The binder covered a patch of the GrdX protein from Bacillota made of one helix and two neighboring loops. The helix mixed acidic and hydrophobic side chains, while the loops offered a tryptophan, prolines and charges of both signs.

Target sequence: MIISNNKLVNENLSTHVEVLFSEMTLLETMEKARDLIHKGYILLTHPLSGSIKPNDTPYKSIALEKRLGPVDFQSMEIMEQSIARTRSLLEQRAVPDWPEECLEDFRAIDLDLIRNALRI

Starting minibinder, 92 residues: SLFEKAIKSRNVLYQIIVAIMIMKEEGEKDIKEINKVFEKKIKKNLKKKSKETKEHYLEFVKREKEDEPDLPEPLKEVLDSWEKIIKEAIKN

Predicted structure:
Amino acid sequence: MIISNNKLVNENLSTHVEVLFSEMTLLETMEKARDLIHKGYILLTHPLSGSIKPNDTPYKSIALEKRLGPVDFQSMEIMEQSIARTRSLLEQRAVPDWPEECLEDFRAIDLDLIRNALRI
Amino acid sequence: SLFEKAIKSRNVLYQIIVAIMIMKEEGEKDIKEINKVFEKKIKKNLKKKSKETKEHYLEFVKREKEDEPDLPEPLKEVLDSWEKIIKEAIKN
């Protein structure tokens, strides 16, 4: 499953994997991923893979897998640390008011990063 | 691959982002060789962009430099070079 605020991920990957798409902020996307971890999902991808800062890009895609058993503490720790870092960065400096041409680029790279990480 | 997609792309910001990601995983020699290819493509594609769009590319590069002071020195040199190239393209 992919949770994403990126319409390109929904349009291009929903035929290969389950995509939970919504028009939401990057931070809201991360918070919904945290909610899924509380329901027994585990992270397949790092929420802040170190590629693009969450105060540069408005887009986020996170892959998770549902597992039977107790809450995965490693996923929870990674997710909470990622949310805290995201909040800290956004407090320092907001996402710029990017023109549409730049937003298209951020959507395209977010799609390609998640596609590459999942090998799909 | 992301490298191949970025090399073929006409989107300058996509090229900048992918180039930085790849260079972060490479040593000095490979960073310089990778930049020879990306810098040429970036210069070419900048000619087709509006002044406003070029100013946003410059903002992205400046933010990367400011936010990541611990980047490898060869990558800092690449960012400095890109900043100069974008500034020159804005003047034209």
């Amino acid at each position: 499953m992919i949770i994403s605020n990126n319409k390109l991920v929904n349009e291009n990957l929903s035929t290969h994997v389950e995509v939970l798409f919504s028009e939401m902020t990057l931070l809201e996307t991360m918070e919904k991923a945290r909610d899924l971890i509380h329901k027994g999902y585990i992270l397949l991808t790092h929420p802040l893979s170190g590629s693009i800062k969450p105060n540069d890009t408005p887009y986020k895609s996170i892959a998770l897998e549902k597992r039977l058993g107790p809450v995965d503490f490693q996923s929870m720790e990674i997710m909470e640390q990622s949310i805290a870092r995201t909040r800290s960065l956004l407090e320092q400096r907001a996402v710029p008011d990017w023109p549409e041409e730049c937003l298209e680029d951020f959507r395209a790279i977010d799609l390609d990063l998640i596609r590459n990480a999942l090998r799909i | 691959s992301l490298f191949e997609k970025a090399i073929k792309s006409r989107n300058v910001l996509y090229q900048i982002i992918v180039a930085i990601m790849i260079m972060k995983e490479e040593g000095e020699k490979d960073i310089k060789e990778i930049n020879k290819v990306f810098e040429k493509k970036i210069k070419k594609n900048l000619k087709k962009k509006s002044k406003e769009t070029k100013e946003h590319y410059l903002e992205f590069v400046k933010r990367e430099k400011e936010d990541e002071p611990d980047l490898p020195e060869p990558l800092k040199e690449v960012l400095d070079s890109w900043e100069k190239i974008i500034k020159e393209a804005i003047k034209n």

Nothing here was measured; every structure and outcome was computed. Each variant was made from, and compared with, the best design so far, called the reference. Mutations were always in the binder.

The first variant changed leucine 2 to phenylalanine, lysine 5 to arginine and phenylalanine 60 to isoleucine. These changes hurt predicted binding badly. In helix 1, Phe2 shifted from target Asp112 to Leu113 and Asn116, and Arg5 kept the salt bridge to Asp112. In helix 4, Phe60 had rested against target Asp56, Trp98 and Phe106, whereas Ile60 reached only Trp98. This variant alone could not apportion the blame.

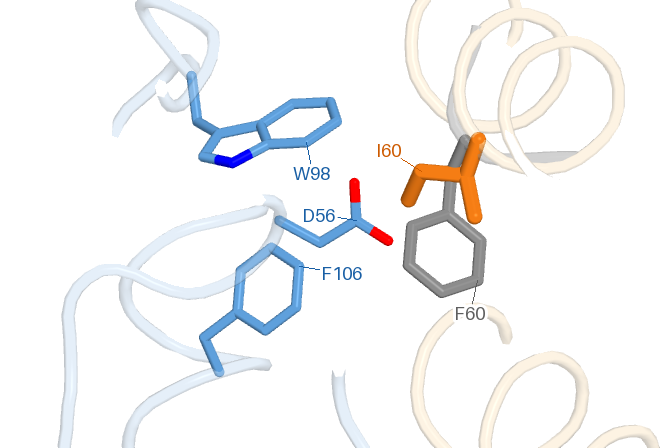
Phenylalanine 60 to isoleucine, with the old side chain gray, the new one orange, and target Asp56, Trp98 and Phe106 blue. The close-ups each come from a single predicted structure, whose polar contacts are dashed; a bond that most other predictions lack is treated as absent in the text.

Introduced by itself, phenylalanine 60 to isoleucine impaired modelled binding, though less severely. The contacts with target Asp56 and Phe106 again disappeared, as did a backbone hydrogen bond between binder Leu13 and target Asp105. Isoleucine is hydrophobic too, but its short, branched shape probably could not span the surface that a ring covered.

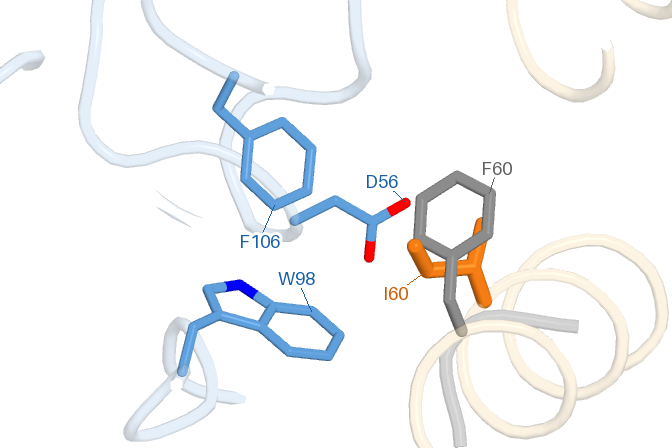
Phenylalanine 60 to isoleucine beside target Asp56, Trp98 and Phe106.

With aspartate 67 changed to asparagine in helix 4, the predicted grip neither tightened nor loosened appreciably. The neutral amide gave up salt bridges to target Lys53 and Arg93, but also removed a negative charge near target Asp56. Binder Glu68 meanwhile replaced Glu64 as a partner for Lys53, so gains and losses may have cancelled. The mutation was not kept.

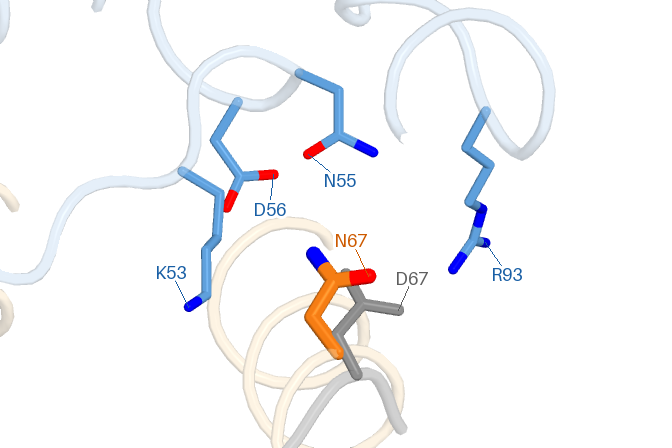
Aspartate 67 to asparagine among target Lys53, Asn55, Asp56 and Arg93.

For tyrosine 14 to tryptophan, lysine 24 to asparagine and histidine 56 to leucine together, the computed effect was strongly unfavorable. In helix 2, Trp14 still lay against target Ile109 and Asp112, but lacked tyrosine's hydrogen bond to Asp112 and its contact with Ala108. Leu56 retained histidine's partners, target Trp98 and Pro99, and position 24 had no lasting contact either way. Position 14 was thus a plausible but unproven cause.

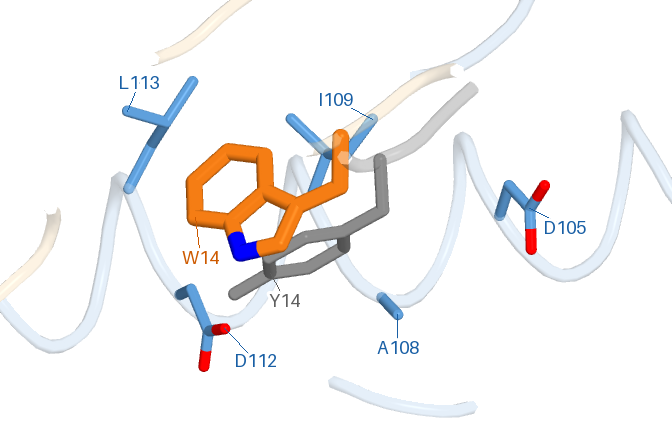
Tyrosine 14 to tryptophan beside target Asp105, Ala108, Ile109, Asp112 and Leu113.

Changing threonine 53 to serine and arginine 63 to tryptophan, both in helix 4, pushed predicted binding downward. Ser53 preserved a hydrogen bond to target Glu101. Arg63 had linked both target loops, through a salt bridge to Asp56 and hydrogen bonds to the backbones of Asn55 and Ala94. Trp63 merely leaned on target Arg93, Pro96 and Trp98, which seemed a poor exchange for that polar network.

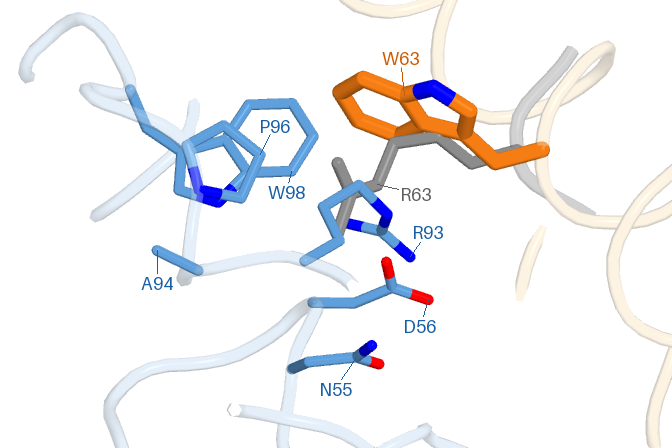
Arginine 63 to tryptophan among target Asn55, Asp56, Arg93, Ala94, Pro96 and Trp98.

The change of histidine 56 to phenylalanine helped modelled binding. The new ring in helix 4 stayed against target Trp98 and Pro99 and extended to Asp97, although binder Glu59 slipped off target Pro96. A less polar ring may have fitted this tryptophan and proline surface better in this setting. The variant became the reference.

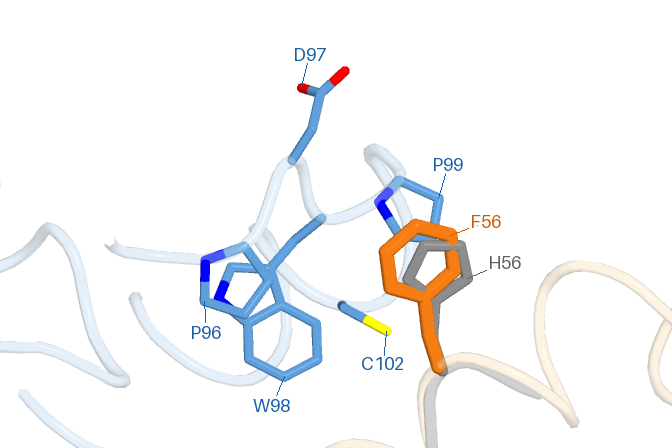
Histidine 56 to phenylalanine beside target Pro96, Asp97, Trp98 and Pro99.

When introduced into the new reference, lysine 49 to glutamine and phenylalanine 56 to lysine impaired predicted binding. From a binder loop, Lys49 had formed a salt bridge with target Glu101, while Gln49 found no stable partner. Lys56 still touched target Trp98 and Pro99 and hydrogen-bonded to the Asp97 backbone. Either the lost charge pair or the lost ring could have been responsible.

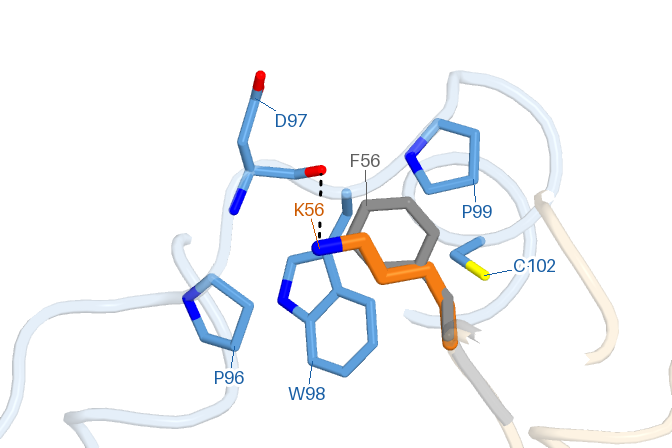
Phenylalanine 56 to lysine beside target Pro96, Asp97, Trp98 and Pro99.

In the variant combining valine 12 to tyrosine with lysine 49 to histidine, the computed grip loosened sharply. Position 12 in helix 2 only grazed target Asp105 with either side chain. His49 replaced the salt bridge to target Glu101 with a hydrogen bond, and binder Met21 left target Ser51. Weaker attraction from a mostly neutral histidine may have contributed, but the contacts did not fully explain so large a drop.

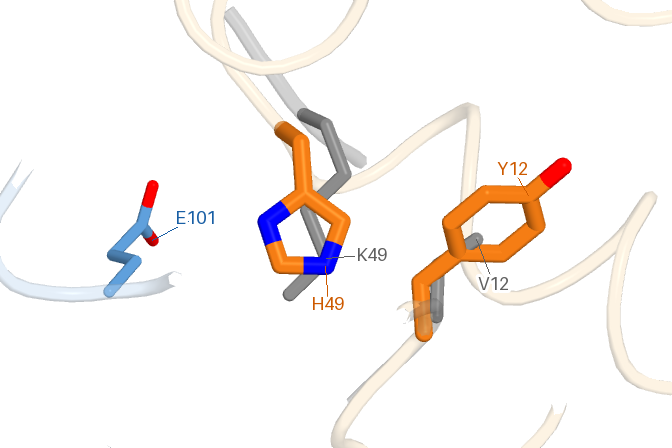
Lysine 49 to histidine and valine 12 to tyrosine, with target Glu101.

The predicted effect of tyrosine 14 to asparagine was highly unfavorable. Asn14 kept a hydrogen bond to target Asp112 and still touched Ile109, but no longer reached Ala108, and binder Leu13 parted from target Cys102. Because the hydrogen bond survived, this single mutation suggested that tyrosine's size and shape mattered beyond its hydroxyl group.

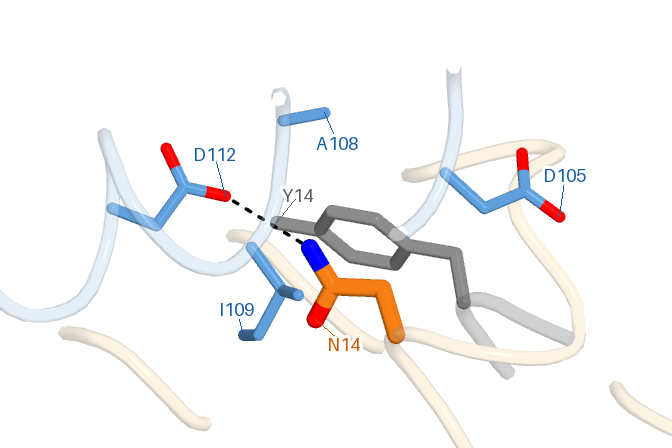
Tyrosine 14 to asparagine beside target Asp105, Ala108, Ile109 and Asp112.

Together, lysine 5 to histidine, phenylalanine 60 to isoleucine and glutamate 66 to aspartate drove modelled binding far downward. His5 lost the salt bridge to target Asp112, and the shorter Asp66 in helix 4 lost the one to target Arg93. Ile60 once more retained only target Trp98. The broken charge pairs probably added to the cost already seen for isoleucine alone.

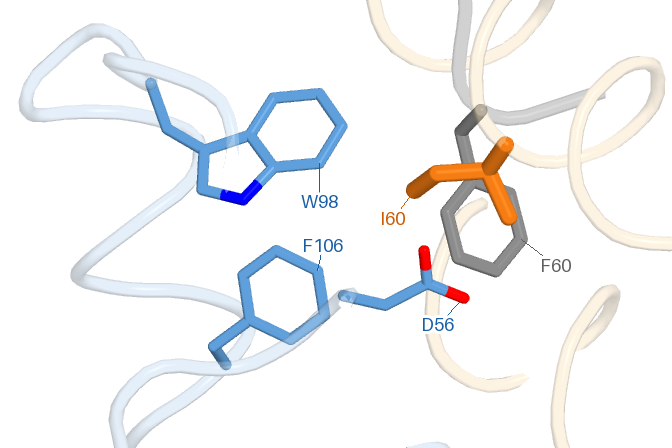
Phenylalanine 60 to isoleucine, with target Asp56, Trp98 and Phe106.

Changing threonine 53 to asparagine and phenylalanine 60 to tyrosine helped predicted binding. Thr53 only brushed target Glu101 in the reference, whereas Asn53 settled against it and formed a hydrogen bond. Tyr60 preserved the ring's contacts with target Asp56, Trp98 and Phe106, while bringing a hydroxyl to a partly polar site. Binder Phe56 also reached target Pro96. Neither mutation could be credited separately, and both were carried forward.

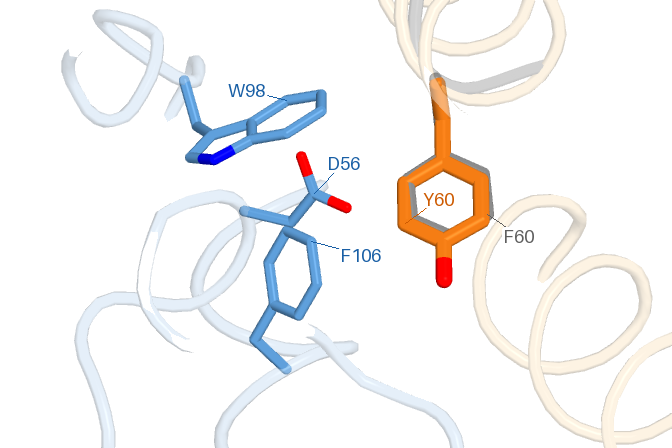
Phenylalanine 60 to tyrosine beside target Asp56, Trp98 and Phe106.

Introduced next, lysine 54 to isoleucine and lysine 87 to glutamate had essentially no effect on computed binding. These positions, in helices 4 and 5, made no persistent contact with the target before or after, which probably explained their tolerance. The reference stayed as it was.

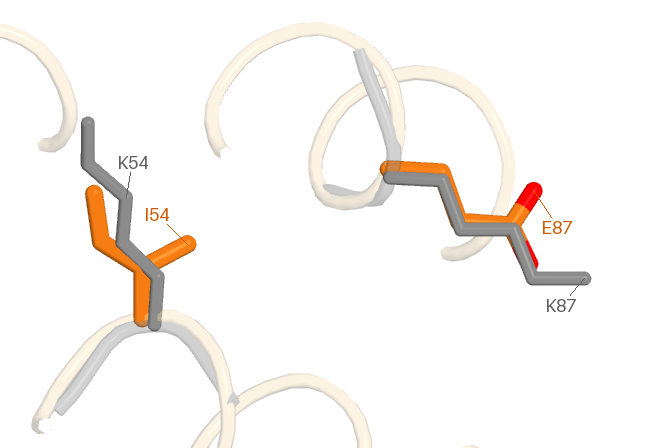
Lysine 54 to isoleucine and lysine 87 to glutamate, with no target residue near enough to draw.

On reverting phenylalanine 56 to histidine, the predicted grip stayed about the same. His56 covered target Trp98 and Pro99 and hydrogen-bonded to the Asp97 backbone, while binder Glu52 and Glu59 picked up target Pro99 and Pro96, respectively. These contacts may have offset histidine's narrower coverage, so phenylalanine's earlier advantage apparently depended on its surroundings. The reference kept Phe56.

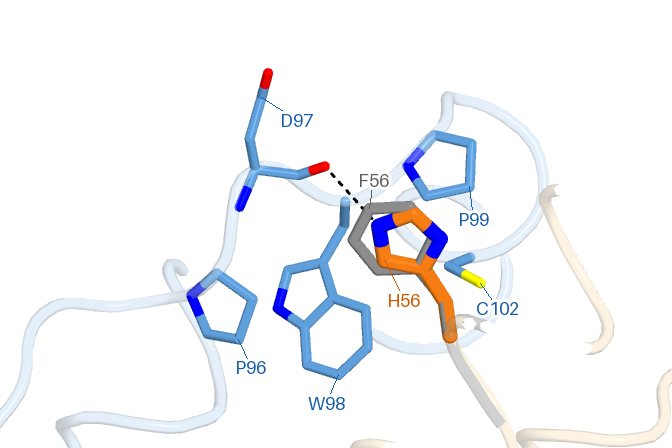
Phenylalanine 56 to histidine beside target Pro96, Asp97, Trp98 and Pro99.

For phenylalanine 56 to aspartate with glutamate 68 to aspartate, the modelled effect was unfavorable. Asp56 of the binder touched target Pro99 and Cys102 but abandoned Pro96, Asp97 and Trp98. In a binder loop, the shortened Asp68 lost its salt bridge to target Lys53. A small carboxylate seemed ill suited to replace a ring near an acidic surface, although either mutation could have caused the decline.

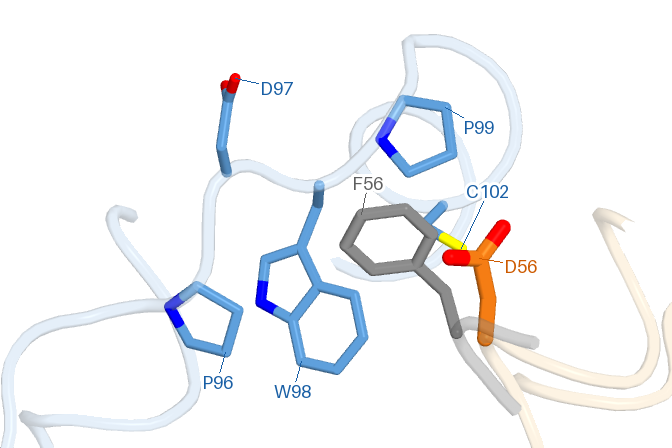
Phenylalanine 56 to aspartate beside target Pro96, Asp97, Trp98, Pro99 and Cys102.

Lysine 5 to asparagine, paired with arginine 63 to glycine, pushed expected binding down. Asn5 could not sustain the salt bridge to target Asp112, and Gly63 lost all of arginine's links to the target loops. Binder Tyr60 and Glu66 also lost their holds on target Phe106 and Arg93, respectively. Glycine may additionally have made helix 4 less stable.

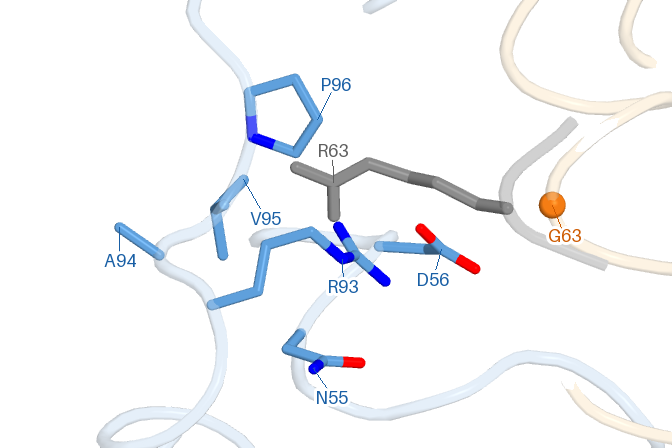
Arginine 63 to glycine among target Asn55, Asp56, Arg93, Ala94 and Pro96.

The combination of asparagine 11 to methionine, phenylalanine 38 to isoleucine and glutamate 59 to leucine helped computed binding. From a binder loop, Met11 reached target Ala108 as well as Asp105. Leu59 in helix 4 rested on target Pro96, which glutamate had only skimmed, while position 38 in helix 3 remained without a steady partner. Binder Tyr14 gained a backbone hydrogen bond with target Asp105. Added nonpolar contact was a likely reason for the gain, and all three mutations entered the reference.

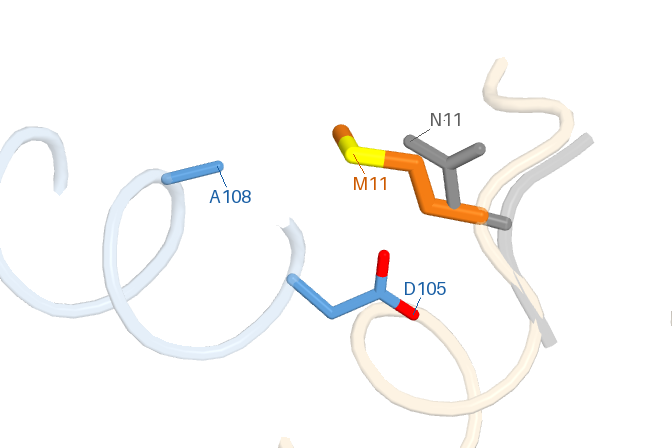
Asparagine 11 to methionine beside target Asp105 and Ala108.

When introduced together, tyrosine 57 to arginine and glutamate 64 to lysine severely impaired predicted binding. In helix 4, Tyr57 had covered target Cys102, and Glu64 had paired with target Lys53. The variant could not be placed reliably on the target, so its contacts were unknown. A charge at a nonpolar contact and repulsion from Lys53 were only possible explanations.

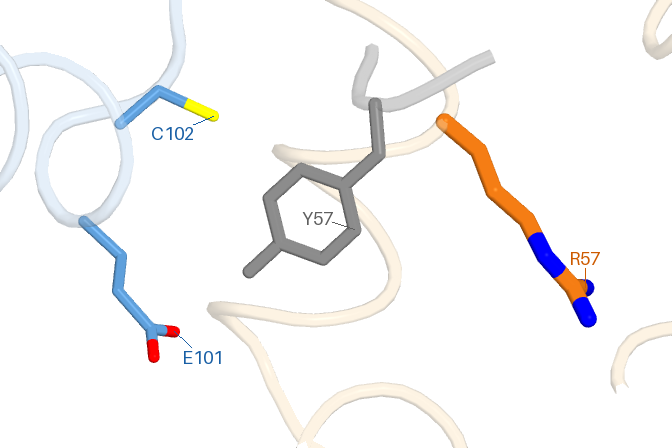
Tyrosine 57 to arginine, overlaid on the reference's pose, beside target Glu101 and Cys102.

With tyrosine 14 changed to isoleucine, the modelled grip loosened greatly. Ile14 still touched target Asp105 and Ile109, but lost Ala108 and Asp112 along with the hydrogen bonds. Binder Leu2 and Met11 also withdrew from Asp112 and Ala108, respectively. Hydrophobic character alone apparently could not replace tyrosine's reach and polar tip.

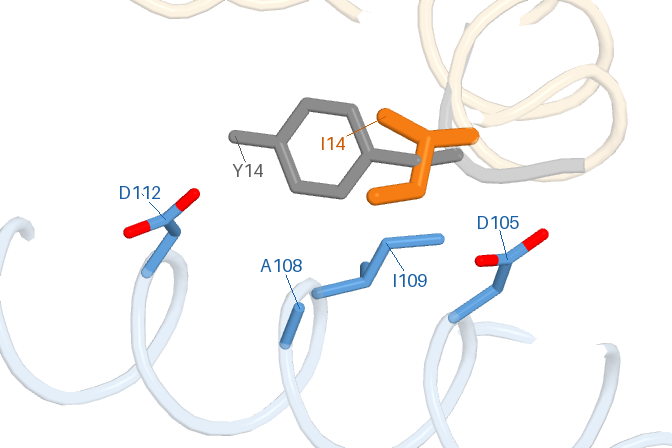
Tyrosine 14 to isoleucine beside target Asp105, Ala108, Ile109 and Asp112.

The best design therefore carried asparagine 11 to methionine, phenylalanine 38 to isoleucine, threonine 53 to asparagine, histidine 56 to phenylalanine, glutamate 59 to leucine and phenylalanine 60 to tyrosine. It was predicted to be far better than the start, with a confidently modelled interface.

Final sequence: SLFEKAIKSRMVLYQIIVAIMIMKEEGEKDIKEINKVIEKKIKKNLKKKSKENKEFYLLYVKREKEDEPDLPEPLKEVLDSWEKIIKEAIKN

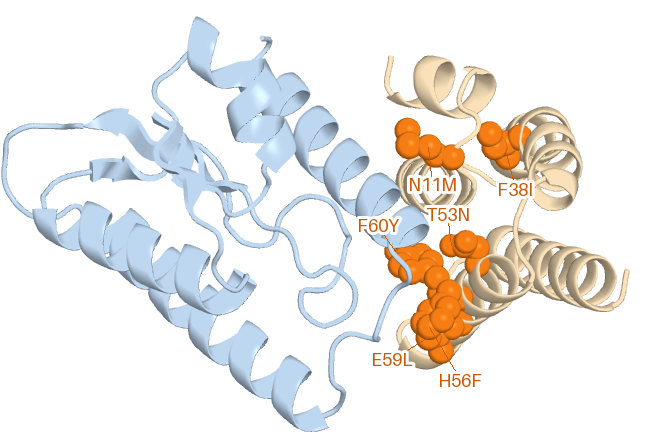
The final complex, with the target pale blue, the binder pale orange and the mutated side chains as orange spheres.

Along the target helix, the predictions favored tyrosine at binder position 14, lying across target Ala108 and Ile109 and hydrogen-bonding to Asp112. Binder Leu13 and Ile17 supplied neighboring hydrophobic contacts but were never varied. Around target Trp98, the better designs used rings: phenylalanine or tyrosine at binder position 60, and phenylalanine or, depending on context, histidine at 56. Nonpolar side chains at binder positions 11 and 59 and a hydrogen-bonding asparagine at 53 were favored as parts of combinations.

The predictions also favored keeping the long charged side chains of binder Lys5, Lys49 and Arg63 opposite target Asp112, Glu101 and Asp56, respectively, and glutamates facing target Lys53 and Arg93, although this evidence came from combined mutations. The clearest things to avoid were asparagine or isoleucine at binder position 14 and isoleucine at 60. More tentatively, the results argued against losing the rings at 56 and 57, or shortening, neutralizing or reversing the salt-bridging residues, among which binder Asp67 was an exception in tolerating a neutral replacement.